A tryptophan with arginines for neighbours marked this site on the DNA-binding transcriptional repressor ArsR, from the PVC group.

Target sequence: MRSEWAIYHPTVWRTCRALMNERRLRCLAAVLDKPGIAVKEVAAETGLPQNQASINLRMLQARGLITARRHGKWLRYDPEPDPLVEHANAMLKAVRRECAAGECALSRICRTLRAFTHARRLTILHVLARHPDSTAETIVAMTRISQPAVCRHLTTLRRSGVVGLTREGAWRFTVPRKQSALARALLALIDTR

Starting minibinder, 63 residues: DELKDFAESLVDEVLYVLGIKPKSEKELEKLYENAYEVLKANGIDVDDEEEAFKIIKKLIKAS

In silico complex, binder last:
């Protein structure tokens, strides 16, 4: 029987996984900056070979984050999320806001996204939203994920900056209220506070 | 570490695409370990998502 805390959000973690690539994020940033940009222009702006720019843009399209339009012989991309892809609009808005925040945003975006690229980490985040300051043992009991796996995922969550660590008798894990705009948006999508 | 996280995410994706539900968390952990070992044995990089996906899909269909 599945734990009552088990969460599976295929759209959220699949899209976060697609976005957790700096080259692909550079392609997305170019589309956000210049709606209707052609593949050739994305390649020029990102410094990627055209075939790599094309592959990255198609991957973003496959996750519903951008829309391809053919204009004559040229393929052009707009930052229009596919309404049939759950959460695509919210995720695109959050990435857009972070991209506008300045330099080094892309590496920060990737670091944050790592928290959300695994179903078991989403489950752990869901537990922590409802049971802040839980120990690893409590998380194991609630999720029924093995203790070595929980500990590995908690380490990844801490390194992402999304989960904090406190010490009160034992090491305790929490989702701090202070979060980046991206982390706050992603946490809201998986209904964790 | 990174390869293990990548392998586990691919297992989850393949199971979802194929509509397969593991019987238990213990069975899922075995799939995760098998996937990690197969990718490691084949020298698959975390950047080669398409090749890794094909390998994991074949592994899961064979089990």
């Amino acid at each position: 029987m599945r734990s009552e805390w088990a969460i599976y959000h295929p759209t959220v973690w699949r899209t976060c996984r697609a976005l957790m690539n700096e080259r692909r994020l550079r392609c997305l940033a170019a589309v956000l900056d210049k709606p209707g940009i052609a593949v050739k222009e994305v390649a020029a702006e990102t410094g990627l070979p055209q075939n790599q720019a094309s592959i990255n843009l198609r991957m973003l399209q496959a996750r519903g984050l951008i829309t391809a339009r053919r204009h004559g012989k040229w393929l052009r991309y707009d930052p229009e999320p596919d309404p049939l892809v759950e959460h695509a609009n919210a995720m695109l808005k959050a990435v857009r806001r972070e991209c506008a925040a300045g330099e080094c945003a892309l590496s920060r975006i990737c670091r944050t996204l790592r928290a959300f690229t695994h179903a078991r980490r989403l489950t752990i985040l869901h537990v922590l939203a409802r049971h802040p300051d839980s120990t690893a043992e409590t998380i194991v009991a609630m999720t029924r994920i093995s203790q070595p796996a929980v500990c590995r995922h908690l380490t990844t969550l801490r390194r992402s900056g999304v989960v904090g660590l406190t010490r009160e008798g034992a090491w305790r894990f929490t989702v701090p209220r202070k979060q980046s705009a991206l982390a706050r948006a992603l946490l809201a999508l998986i209904d964790t506070r | 570490d990174e390869l293990k996280d990548f392998a586990e995410s691919l297992v989850d994706e393949v199971l979802y695409v194929l509509g397969i539900k593991p019987k238990s968390e213990k069975e899922l952990e075995k799939l995760y370990e098998n996937a990690y070992e197969v990718l490691k044995a084949n020298g698959i990089d975390v950047d080669d998502e398409e090749e890794a996906f094909k390998i994991i899909k074949k592994l899961i269909k064979a089990s």

All structures and binding effects here were model predictions, and experiments might show something different.

On the binder's first helix, D5 paired with target R121 and R152, E8 met target H118 and R152, and E13 formed salt bridges with target R14 and R63 while resting against that tryptophan, W13. From the second helix, E25 and E29 paired with target R120, and from the third, E49 reached target R24. Each trial made replacements in the best binder so far, the parent sequence.

Introduced into the starting design in trial 1, E8Q and E25D produced a large loss in predicted binding. The variant had no reliable pose. Glutamine lacked the charge that had paired E8 with target R152, and aspartate had less reach toward target R120, so either replacement could have been responsible.

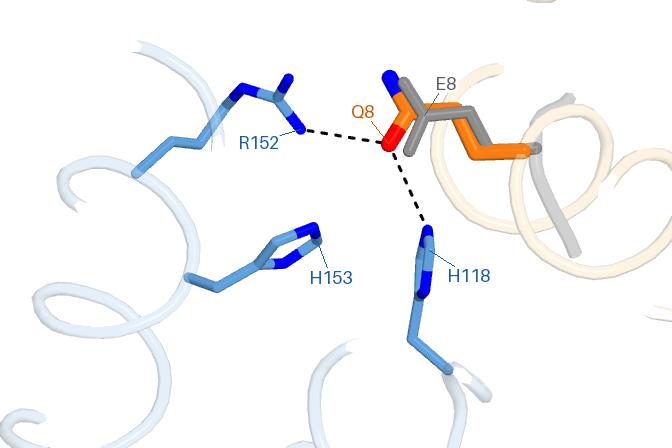
E8Q beside target H118, R152 and H153, with the old side chain gray, the new one orange and target residues blue. Each close-up shows one of several predicted models, with close polar atoms joined by dashes; the text follows the consensus of the predictions, so the two can differ.

Checked computationally in trial 2, E8Y looked like a severe downgrade. The binder could not be placed with confidence. E8 had hydrogen-bonded to target H118 and paired with target R152, an arrangement that a bulky, neutral ring probably could not reproduce.

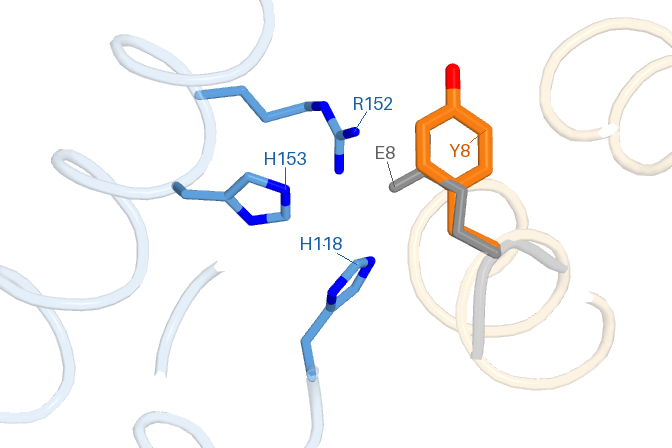
E8Y laid onto the earlier pose, with target H118, R152 and H153.

Trial 3 evaluated Y16D, Y32F and E49W, and the result was a looser predicted binder than the parent sequence. Y16 had rested on target P10, Y32 had lain against target R120, and E49 had paired with target R24. Losing the ring at 16 or the acid at 49 may have hurt, but no dependable pose emerged.

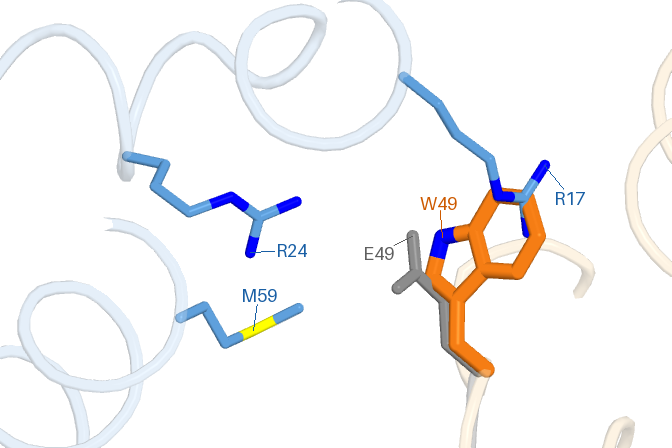
E49W laid onto the earlier pose, with target R17, R24 and M59.

For E13I, Y16R and E25L in trial 4, predicted affinity declined from the parent sequence. The pose was uncertain. Removing the acids that had paired with target R14, R63 and R120 while adding a positive charge plausibly suited this arginine-rich surface poorly.

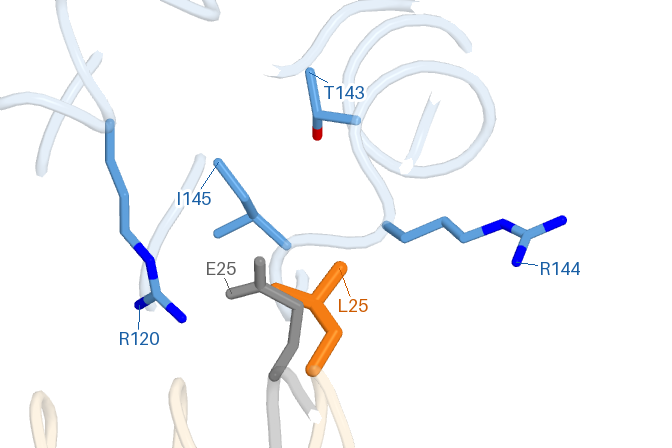
E25L laid onto the earlier pose, with target R120, R144 and I145.

The trial 5 variant, with E13D, K21V and L28I, had far lower predicted affinity than the parent sequence. Its placement was unresolved. K21 and L28 had made little contact with the target, so suspicion fell on the shorter acid's reach toward target R14 and R63, although E13D was never tested alone.

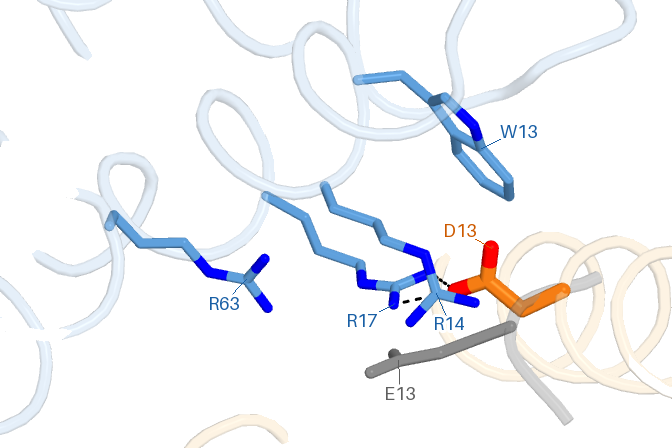
E13D among target W13, R14, R17 and R63.

Introduced in trial 6, F53L produced a large gain in predicted binding. Neither side chain at this third-helix position touched the target steadily, so the contacts did not explain the result. Leucine may have fitted better within the binder itself. F53L was carried forward.

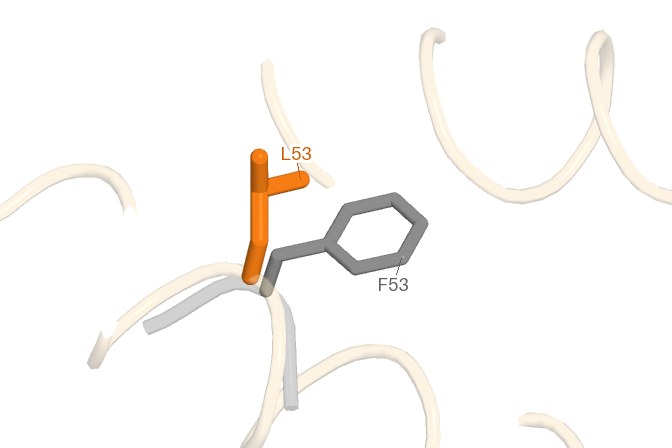
F53L, with no target residue close enough to be drawn.

When modelled in trial 7, S24R with E25T looked like a major downgrade. Threonine hydrogen-bonded to the backbone of target R144 but gave up the salt bridge to target R120, while the new loop arginine found no steady partner. Binder Y16 gained contact with target Y8, apparently too little to compensate.

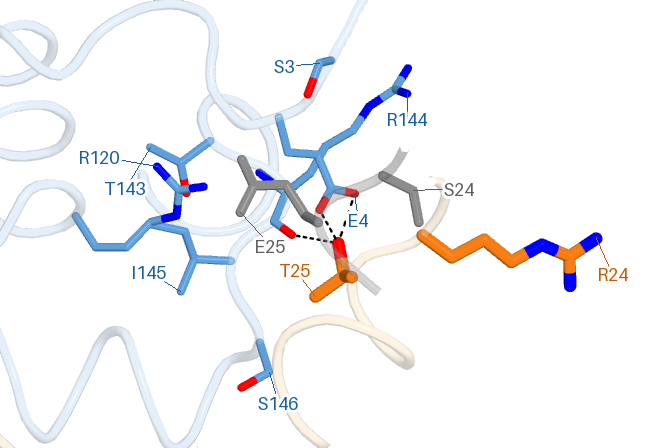
E25T and S24R near target E4, R120, R144 and S146.

Trial 8 tested E25Y, E29L and E50A, giving a much looser predicted binder than the parent sequence. Y25 settled against target W5 and I145, but the salt bridges from positions 25 and 29 to target R120 vanished. The pose shifted, and binder Y32 also left that arginine. New nonpolar contact seemed a poor exchange for charge pairing.

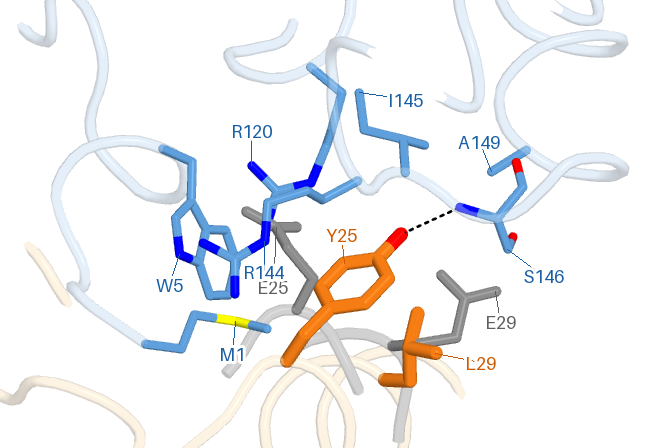
E25Y and E29L near target W5, R120, I145 and S146.

For Y16W and V17E in trial 9, predicted affinity improved over the parent sequence. The larger ring lay against target H9 and P10, where tyrosine had touched P10 and R14. Binder E17 had no steady partner, though its charge may have suited the basic surface. Elsewhere, binder F6, P22 and E49 gained contacts with target R17, W5 and R63, respectively. Both replacements were kept, their separate contributions unknown.

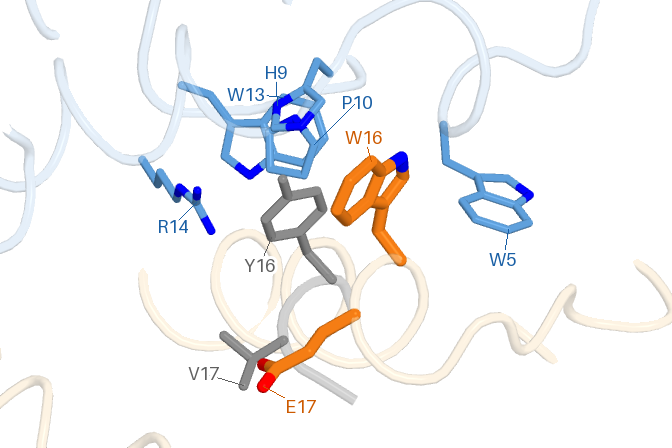
Y16W and V17E beside target H9, P10, W13 and R14.

The E49D variant of trial 10 had lower predicted affinity than the parent sequence. Aspartate retained the salt bridges to target R17 and R63 and the contact with target M59, so its own partners did not explain the decline. Binder L10 lost touch with target R17, perhaps as the interface adjusted to the shorter acid.

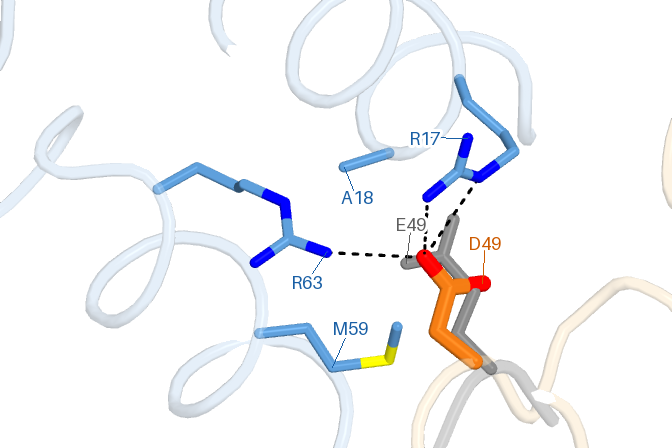
E49D among target R17, A18, M59 and R63.

Introduced in trial 11, D12S produced essentially no net change in predicted binding. Serine rested against target W13 as aspartate had, suggesting that this contact did not need a charge. The parent sequence kept D12.

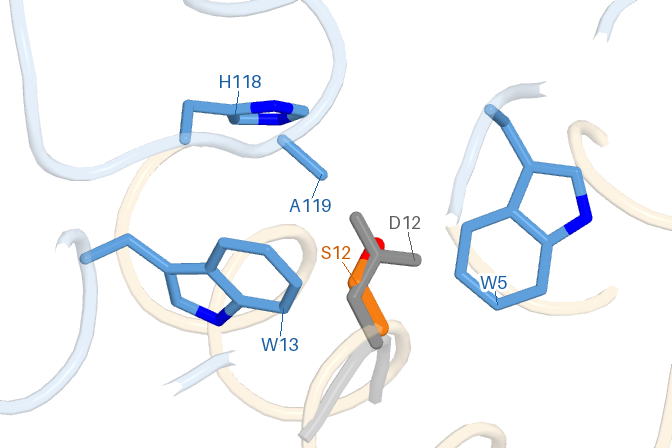
D12S beside target W5, W13, H118 and A119.

Checked computationally in trial 12, S9E, L10E and E13W looked like a downgrade. E9 paired with target R17 and R121, and E10 with target R14. However, the new tryptophan offered only packing where E13 had formed salt bridges with target R14, R17 and R63, and binder E49 exchanged target R17 and R63 for R24. The placement of the acids seemed to matter more than their number.

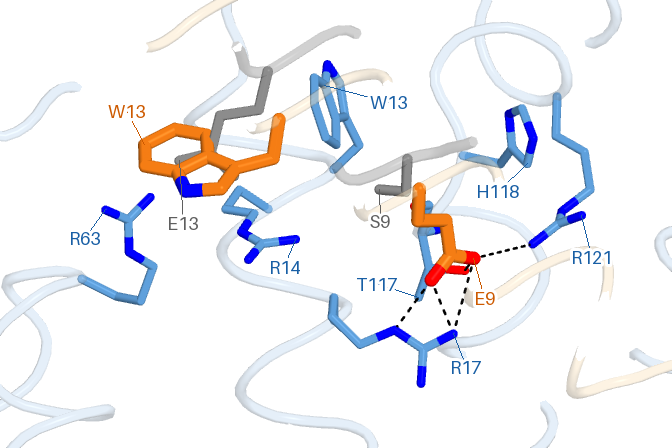
S9E and E13W among target W13, R14, R17, R63 and R121.

Trial 13 evaluated D5K, E8N and E13Y, and the resulting binder was predicted to be far looser than the parent sequence. No trustworthy pose was found. All three acids had paired with target arginines, and lysine at position 5 might also have been repelled by target R121.

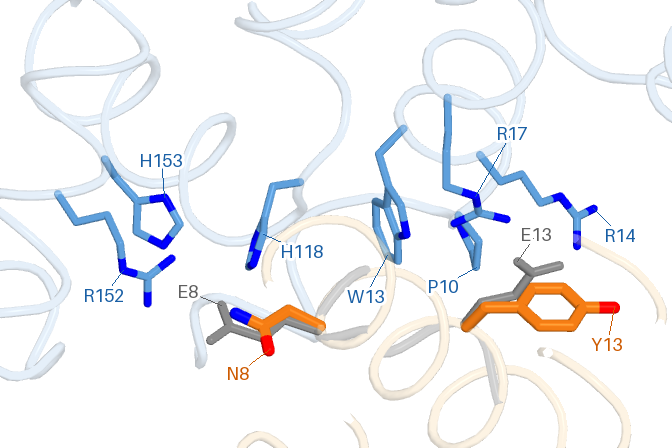
E13Y and E8N laid onto the earlier pose, with target R14, R17, H118 and R152.

For L10Y and Y32E in trial 14, predicted affinity showed no real departure from the parent sequence. Y10 lay against target R17 as leucine had, while E32 traded packing against target R120 for a salt bridge. Both may have been tolerated, or their effects may have cancelled. Neither was kept.

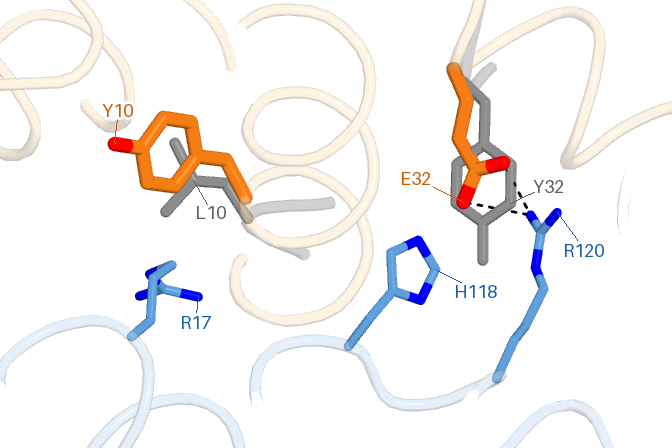
Y32E and L10Y beside target R17, H118 and R120.

The trial 15 variant, with L28N, E33K and I56V, had higher predicted affinity than the parent sequence. N28 only grazed target R120, and positions 33 and 56 had no steady target contact before or after, so the effect was probably indirect. Binder E2 gained a salt bridge to target R114, while binder E25 and Y32 gained hydrogen bonds to the target's S146 backbone and R120, respectively. All three replacements were carried forward.

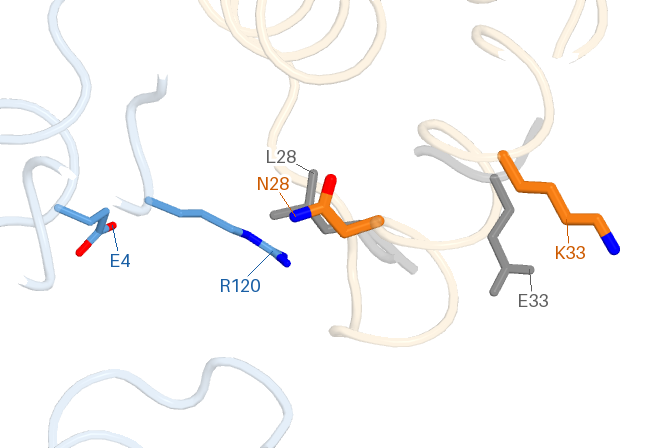
L28N and E33K near target E4 and R120.

Introduced in trial 16, E8Q and L10P produced a large loss in predicted binding. The binder had no well-defined placement. Glutamine again removed the charge facing target R152, and proline probably disturbed the first helix where L10 had touched target R17.

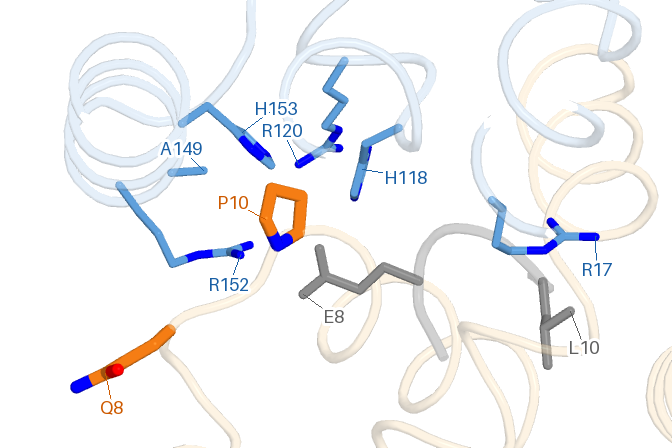
E8Q and L10P laid onto the earlier pose, with target R17, H118 and R152.

The best design came from trial 15 and carried Y16W, V17E, L28N, E33K, F53L and I56V. It was predicted to bind far better than the start, with a confidently modelled interface.

Final sequence: DELKDFAESLVDEVLWELGIKPKSEKENEKLYKNAYEVLKANGIDVDDEEEALKIVKKLIKAS

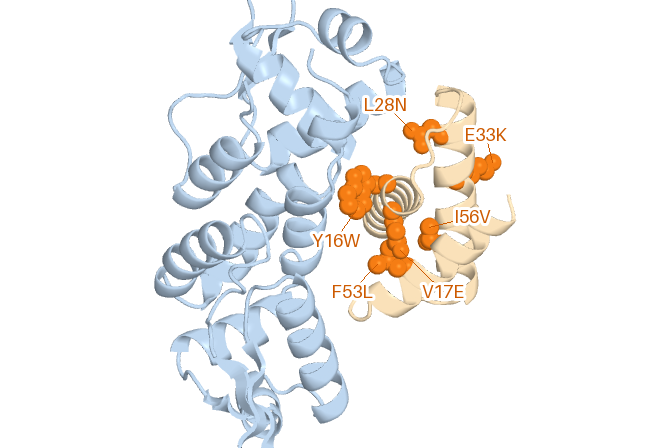
The final complex, with the target pale blue, the binder pale orange and side chains that differ from the start as orange spheres.

Overall, the predictions favored acids placed to reach the target's arginines: E8 at target H118 and R152, E13 at target R14, R17 and R63, E25 at target R120, and E49 at target R17, R24 and R63. Single replacements supported glutamate at 8 and 49, whereas the case for 13 and 25 rested on combined ones. Binder E2, D5, D47 and E50 added further salt bridges in the final model. An aromatic ring at binder position 16 appeared to suit target P10, position 12 accepted serine, and positions 10 and 32 accepted tyrosine and glutamate together.

The predictions disfavored variants that shortened or neutralized the four central glutamates, swapped them for bulky rings, or put proline in the first helix. Every gain left those glutamates intact, and the largest, F53L, came at a position with no steady target contact.